A nanobody series against a Bradyrhizobium NIPSNAP protein

The target was a NIPSNAP protein from Bradyrhizobium, or possibly one domain of it: MPAVVMQFVSHPRPGSDLATVLQLAKDGAALWRKHGADVSYWSVIGGEVGNYAFVARFDSVEAYGRTLASLGADPAFVEFQAKRLKAGQSDWVRSNVSIQVDL

The starting nanobody, numbered sequentially like the target, was: EVQLVESGGGLVQAGGSLRLFCAASGFPISLYNMAWLRQAPGKRREWVATINIMMDVKYADSVKDRFTISRDNAKNTVSLQMNSLKPEDTAIYFCARVSDGGSRSDISGDDYWGQGTQVTVSS

The predicted pose of the binder on its target:
């Protein structure tokens, strides 16, 4: 079954605290990993410099769907999302869910 | 069959509040960015708000701080809380499944939207 990648790209706002940005990414990664996601976090150093990418890989679209369902049911994730949005540290740039194309 | 059914519209006085609901069927909203659009008589369809799969939100400047978009993936629903309503908010409001996470008033050919729900704000 083809792999799936979710990519969430954000940009820290002017005046944001980078240590807080990184801690929120750590907390988010822990929650996604708790629910089975293979998470990595990337700083863009070429092109759209200053952006960050939160990347989650799944073995299938079914695995992706299960992780989203279990995250949505986790009160800790709901609380984290409210905390992250209240903190107001970054702007959402784009998000995509991609499926692997066999070459 | 993909369907989006909007509800919760009505007549309200300026300064009042309404909450719109969108029930999705035929697909899990958890896999998509969801949006609200509106169209006033004689005007182009206007983007109102988007919520992505990560629960981040964007709002049109005209509704920022007054409207709140939310999603419930377990119930397969999207909501729009509208506070401090103004006569210029009068429009048919549409729920949409969108293919990108941006702030766009023109929806691509792969997007879906429902029949809409009328919101009328009297002065």
């Amino acid at each position: 079954m083809p792999a799936v990648v979710m990519q969430f790209v954000s940009h820290p706002r002017p005046g944001s605290d980078l240590a807080t940005v990184l801690q929120l990414a750590k907390d988010g990664a822990a929650l996604w990993r708790k629910h089975g996601a293979d998470v990595s976090y990337w700083s863009v150093i070429g092109g759209e410099v200053g952006n960050y990418a939160f990347v989650a890989r799944f073995d299938s679209v079914e695995a992706y769907g299960r992780t989203l369902a279990s995250l949505g049911a986790d009160p800790a994730f709901v609380e984290f999302q409210a905390k992250r949005l209240k903190a107001g540290q970054s702007d959402w740039v784009r998000s995509n869910v991609s499926i692997q194309v066999d070459l | 069959e993909v369907q989006l059914v909007e509800s919760g519209g009505g007549l309200v006085q300026a300064g009042g509040s309404l909450r719109l609901f969108c029930a999705a069927s035929g697909f899990p909203i958890s896999l998509y960015n969801m949006a609200w659009l509106r169209q006033a008589p004689g005007k182009r369809r206007e983007w109102v708000a988007t919520i992505n799969i990560m629960m981040d939100v964007k709002y049109a400047d005209s509704v920022k701080d007054r409207f709140t978009i939310s999603r419930d993936n377990a119930k397969n629903t999207v909501s729009l809380q509208m506070n401090s309503l103004k006569p210029e908010d009068t429009a048919i409001y549409f729920c949409a499944r969108v293919s990108d996470g941006g702030s766009r008033s023109d929806i691509s050919g792969d997007d879906y939207w429902g029949q809409g729900t009328q919101v009328t704000v009297s002065s």

All structures and all shifts in binding described here came from computation, not from experiment.

The Met54Ala mutant gave a predicted gain over the starting nanobody. The methionine had lain against target Met6, Phe8, Trp32 and Phe54. Alanine kept Met6 and Phe8, along with a backbone hydrogen bond to target Gln81, and binder Asn52 gained contact with target Ser95. A smaller side chain may have let the CDR2 loop settle more comfortably. This mutant became the current lead.

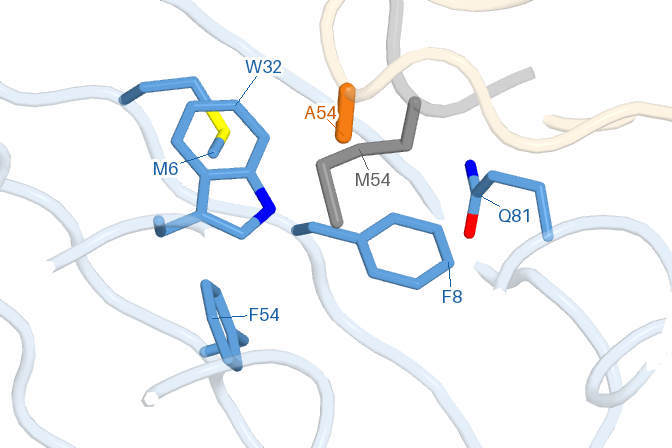
Met54Ala is shown with the old side chain in gray, the new one in orange, and target Met6, Phe8, Trp32, Phe54 and Gln81 in blue. Dashes in these pictures mark polar contacts in a single prediction; some don't hold up in repeat predictions, and the text doesn't count them.

Thr50Ile left predicted binding essentially unchanged and was not kept. Both side chains rested on target Trp92, so the extra hydrocarbon at this CDR2 position apparently added little.

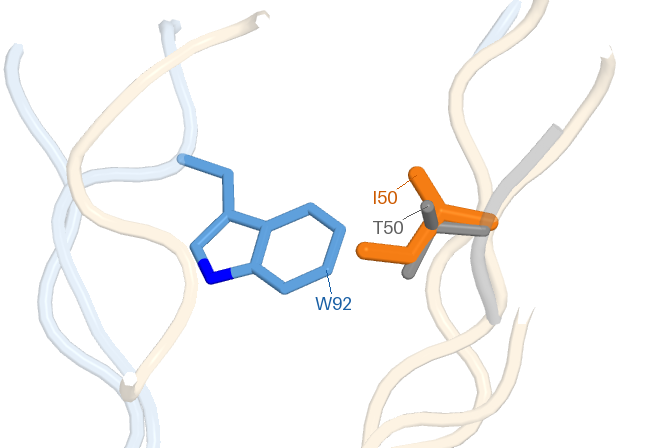
Thr50Ile is shown beside target Trp92.

With Asn52His, the nanobody was far less likely to bind, by the model. Asparagine in CDR2 had touched target Trp92 and Ser95, whereas histidine retained only Trp92. Binder Met55 also parted from target Leu68 and Gly72, and binder Lys58 from Trp92, suggesting that the ring displaced the surrounding loop.

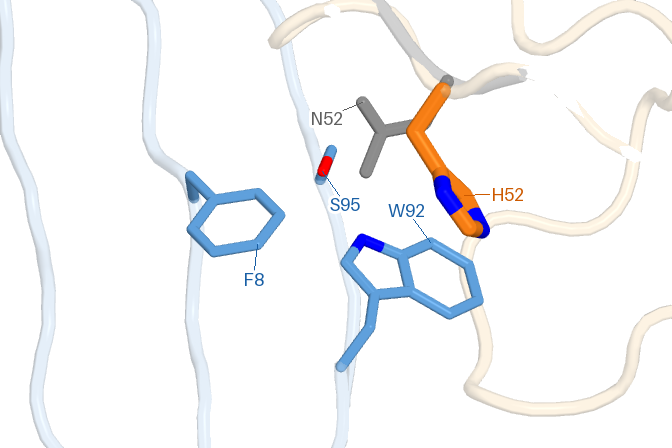
Asn52His is shown with target Phe8, Trp92 and Ser95.

Asn52Tyr produced a large predicted loss. The model could not place this mutant reliably, so what replaced the asparagine's contacts with target Trp92 and Ser95 remained unclear. Asparagine stayed.

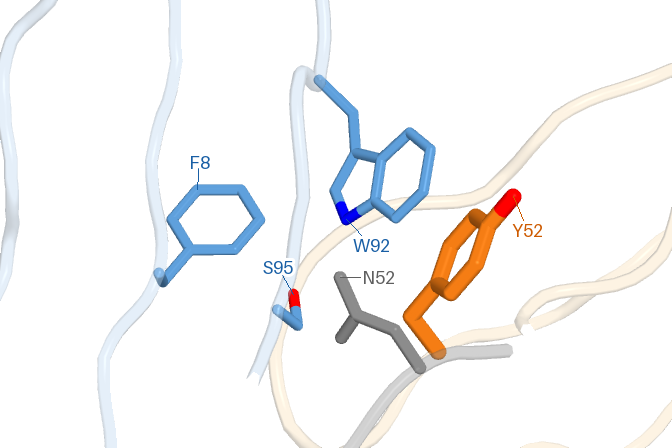
Asn52Tyr appears alongside target Phe8, Trp92 and Ser95.

In CDR3, Ser103Val made no appreciable difference to the prediction. Serine had only grazed target Val93, while valine leaned on target Trp92. The new nonpolar contact brought no evident advantage, and serine was retained.

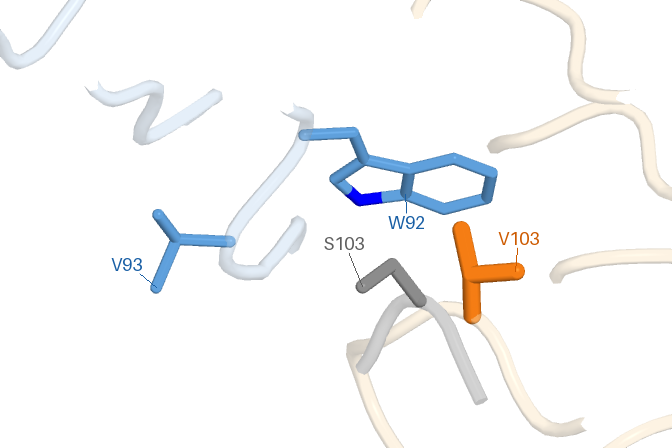
Ser103Val is shown near target Trp92 and Val93.

A large predicted loss followed Met55Asn. In the current lead, this CDR2 methionine lay against Leu68, Gly72 and Phe77 in the target's helices, with its backbone hydrogen-bonded to target Gln81. The mutant had no dependable modelled arrangement, but a short, polar amide was plausibly a poor match for that nonpolar surface.

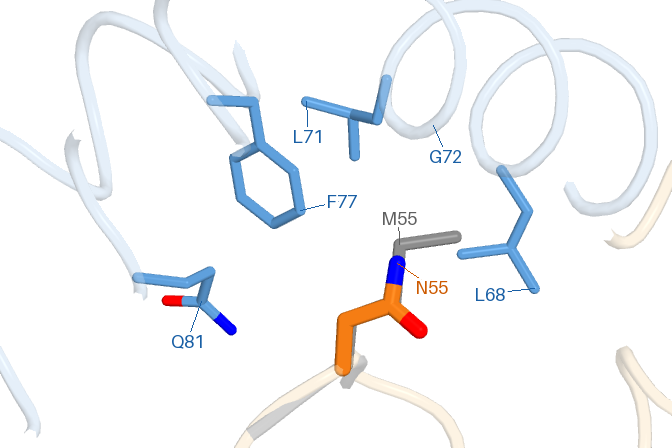
Met55Asn is shown with target Leu68, Leu71, Gly72, Phe77 and Gln81.

Gly102Arg made the nanobody more likely to bind, by the model. The CDR3 glycine had brushed target Trp92 and Val93, and arginine was similarly peripheral, adding only a glancing contact with target Arg94. These contacts did not explain the gain, although binder Ser103 now packed against Val93, hinting at an effect on loop shape. The current lead became Met54Ala + Gly102Arg.

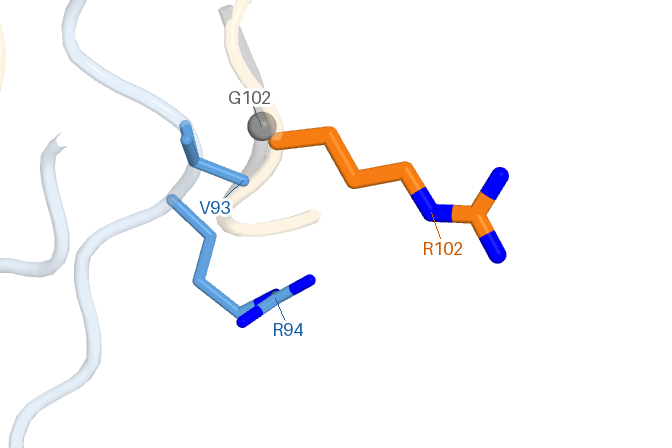
Gly102Arg is shown near target Val93 and Arg94.

The neighboring substitution Gly101Tyr brought a predicted loss and was set aside. Glycine had formed a main-chain hydrogen bond with the backbone of Ser95, in a target strand. Tyrosine exchanged this for packing on target Trp92, while binder Asn52 lost Ser95 and binder Ser103 lost its hydrogen bond and packing with Trp92. Glycine probably allowed a close backbone approach that the ring prevented.

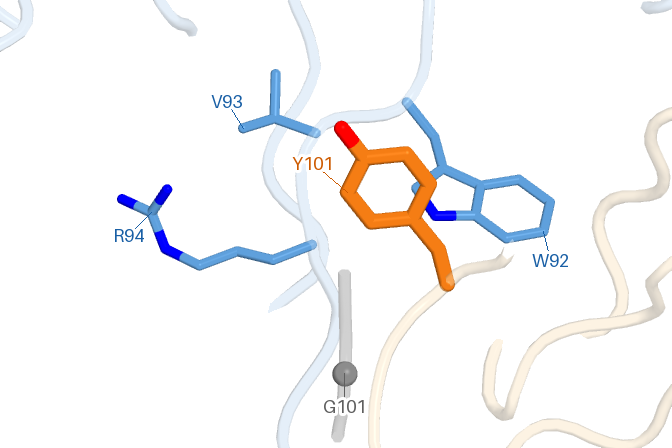
Gly101Tyr is shown with target Trp92, Val93 and Arg94, the old binder superimposed on the new pose.

By the model, the Arg102Phe mutant was less likely to bind than the current lead. Arginine's light contacts with target Trp92, Val93 and Arg94 gave way to a ring with no consistent partner. Binder Asp100 gained packing on Arg94 and hydrogen bonds to target Ser95, but the hydrogen bonds from binder Gly101 to Ser95 and binder Ser103 to Trp92 disappeared, as did the contact of binder Asn52 with Ser95. CDR3 seemed to have shifted unfavorably along the strand, and arginine was kept.

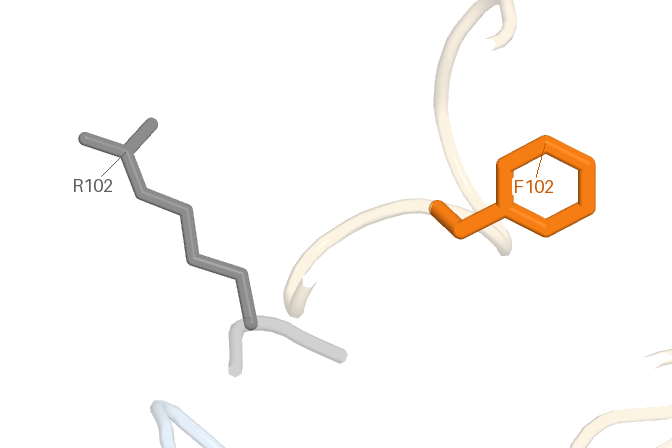
Arg102Phe is shown with the old binder superimposed on the new pose and no target residue near enough to draw.

Leu31Glu, in CDR1, caused a large predicted loss. Leucine had rested against target Tyr64, whereas glutamate touched target Val97 instead. The likely costs were giving up nonpolar packing on the aromatic ring and bringing a charge into hydrophobic surroundings.

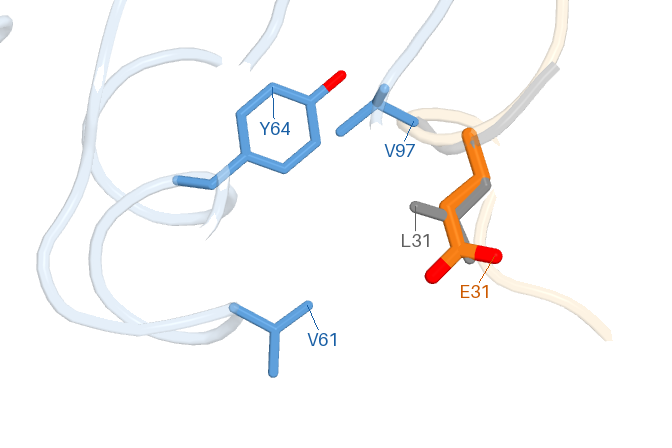
Leu31Glu is shown with target Val61, Tyr64 and Val97.

The Val57Ser mutant was about as likely to bind as the current lead, by the model, and was not carried forward. The CDR2 valine had packed against target Leu85, which serine scarcely reached. That contact therefore appeared to contribute little.

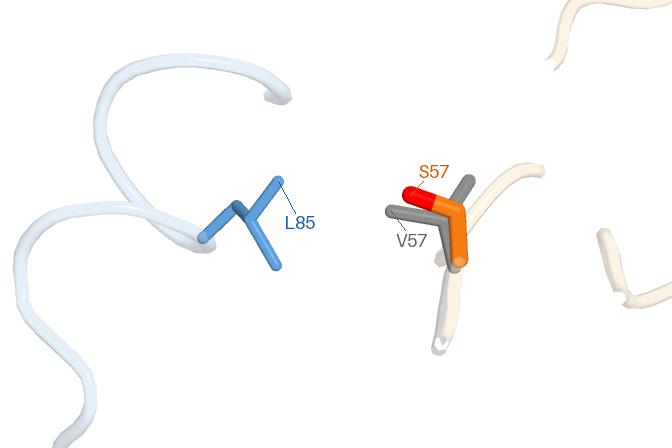
Val57Ser appears next to target Leu85.

Lys58Arg was neutral in the prediction. Either CDR2 side chain lay against target Trp92, consistent with both being long, flexible and positively charged. Lysine remained in place.

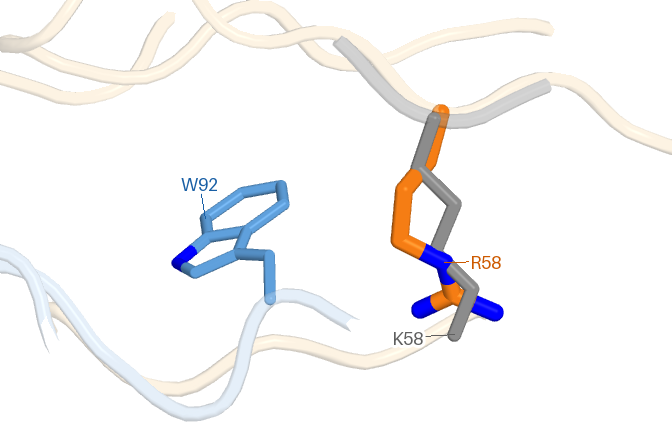
Lys58Arg is shown beside target Trp92.

Met55Phe yielded a predicted gain. Phenylalanine preserved the methionine's contacts with target Leu68, Gly72 and Phe77 and the backbone hydrogen bond to Gln81, and added packing on target Leu71 and Gln81. Binder Ser30 also came against Leu68, and the binder's framework Asn73 formed a hydrogen bond to that residue's backbone. The broad, rigid ring probably filled this helical patch more completely. The current lead became Met54Ala + Met55Phe + Gly102Arg.

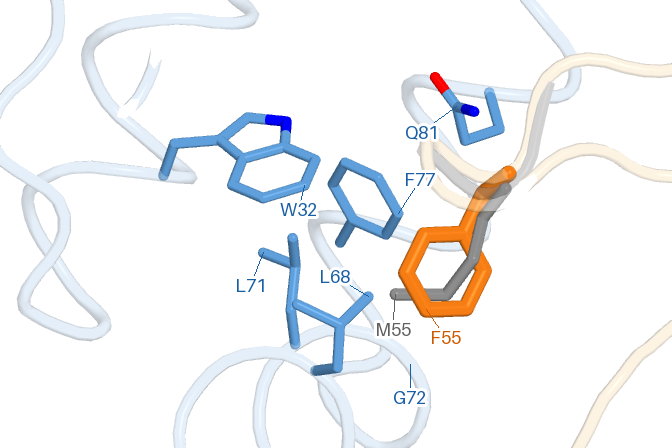
Met55Phe is shown among target Trp32, Leu68, Leu71, Gly72, Phe77 and Gln81.

Phe55Leu left the nanobody far less likely to bind, by the model. Leucine still reached target Leu68, Leu71 and Phe77 and kept the backbone hydrogen bond, but no longer packed on Gly72 or Gln81. Binder Ser30, Leu31 and Asn52 also lost their respective contacts with target Leu68, Tyr64 and Ser95. Hydrophobicity alone seemed insufficient here, with reach and shape mattering too, and phenylalanine stayed.

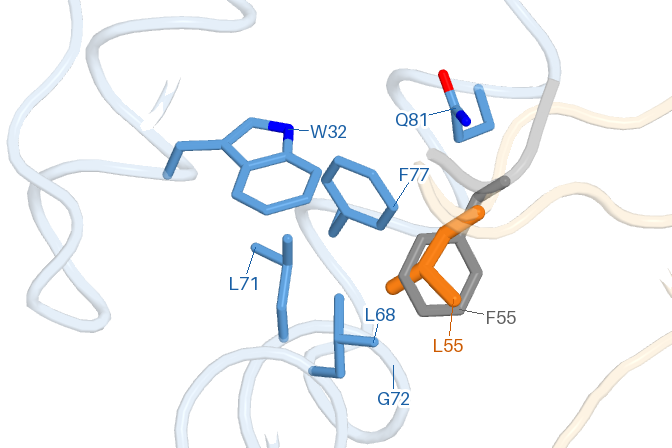
Phe55Leu is shown among target Trp32, Leu68, Leu71, Gly72, Phe77 and Gln81.

Asn52Tyr, made this time in the current lead, again gave a large predicted loss. Asparagine had by now been in contact with target Phe8, Trp92 and Ser95, of which tyrosine kept only Trp92. Binder Asn33 lost its hydrogen bond to Ser95, binder Thr50 left Trp92, and binder Ile53 left target Met6. The pattern suggested a space too tight for a ring.

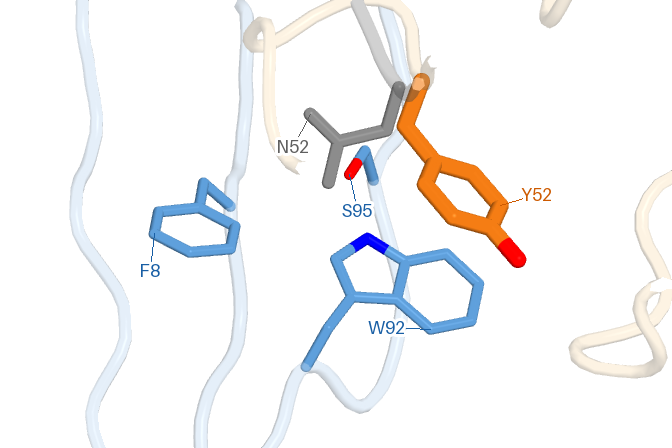
Asn52Tyr is shown with target Phe8, Trp92 and Ser95.

For Asn52Gln, the predicted loss was also large. Glutamine held on to target Phe8 and Trp92 but not Ser95. Packing of binder Ile53 on target Met6 and of binder Asp56 on target Arg84 was lost, together with the hydrogen bond from binder Asn73 to target Leu68. Because the amide was preserved, the added length was the probable cause, in keeping with the histidine and tyrosine mutants.

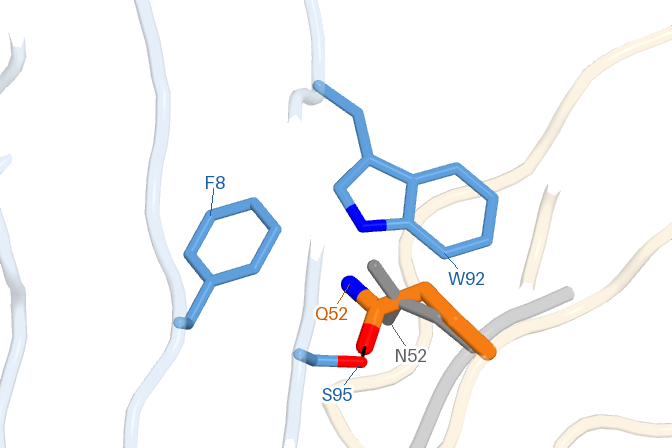
Asn52Gln appears with target Phe8, Trp92 and Ser95.

Ala54Ser brought neither a clear predicted gain nor a loss, and alanine was retained. Serine kept contact with target Met6 and Phe8 and added Trp32, but the backbone hydrogen bond to target Gln81 was absent, as was the packing of binder Asp56 on target Arg84. Taken with the methionine result, this suggested that small size mattered more than polarity.

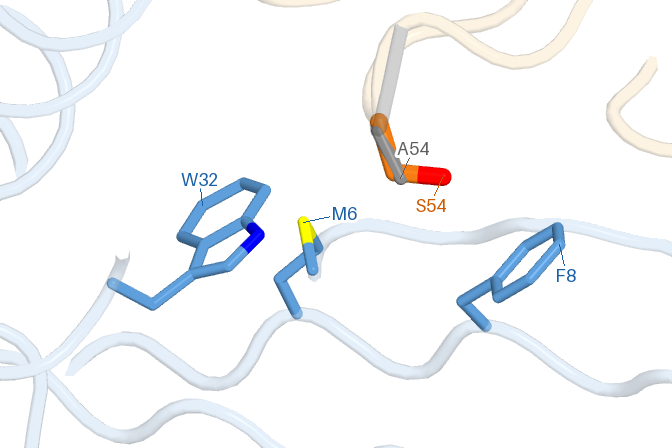
Ala54Ser is shown with target Met6, Phe8 and Trp32.

The best design overall was Met54Ala + Met55Phe + Gly102Arg, which showed a large predicted gain over the start and had a confidently modelled interface. Its sequence was: EVQLVESGGGLVQAGGSLRLFCAASGFPISLYNMAWLRQAPGKRREWVATINIAFDVKYADSVKDRFTISRDNAKNTVSLQMNSLKPEDTAIYFCARVSDGRSRSDISGDDYWGQGTQVTVSS

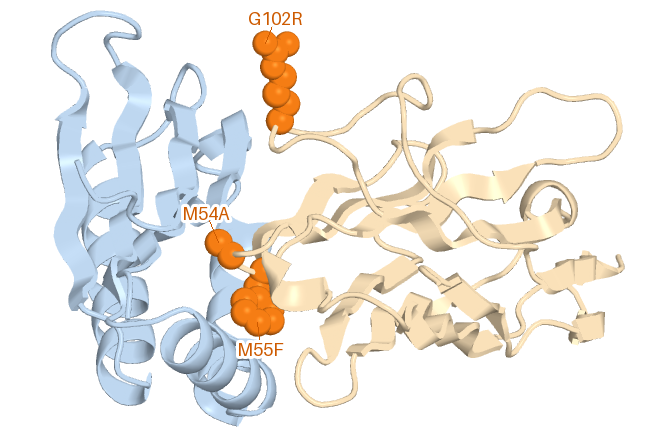
The whole final complex is shown with the target in pale blue, the binder in pale orange, and side chains that differ from the start as orange spheres.

The predictions favored a binder whose CDR2 bridged the target's helices and strands. This called for phenylalanine at binder position 55 against the patch formed by target Leu68, Leu71, Gly72 and Phe77, a small residue such as alanine or serine at 54 beside target Met6 and Phe8, and asparagine at 52 next to target Phe8, Trp92 and Ser95. Outside CDR2, they favored nonpolar Leu31 on target Tyr64, Gly101 for backbone pairing with target Ser95, and arginine over glycine or phenylalanine at 102, perhaps for an indirect reason.

Binder positions 50, 57, 58 and 103 each tolerated the one substitution tried, without benefit. The changes to avoid, by the model, were larger residues at 52, methionine at 54, asparagine or leucine at 55, glutamate at 31, and aromatic rings at 101 or 102, where they cost hydrogen bonds to the target's backbone.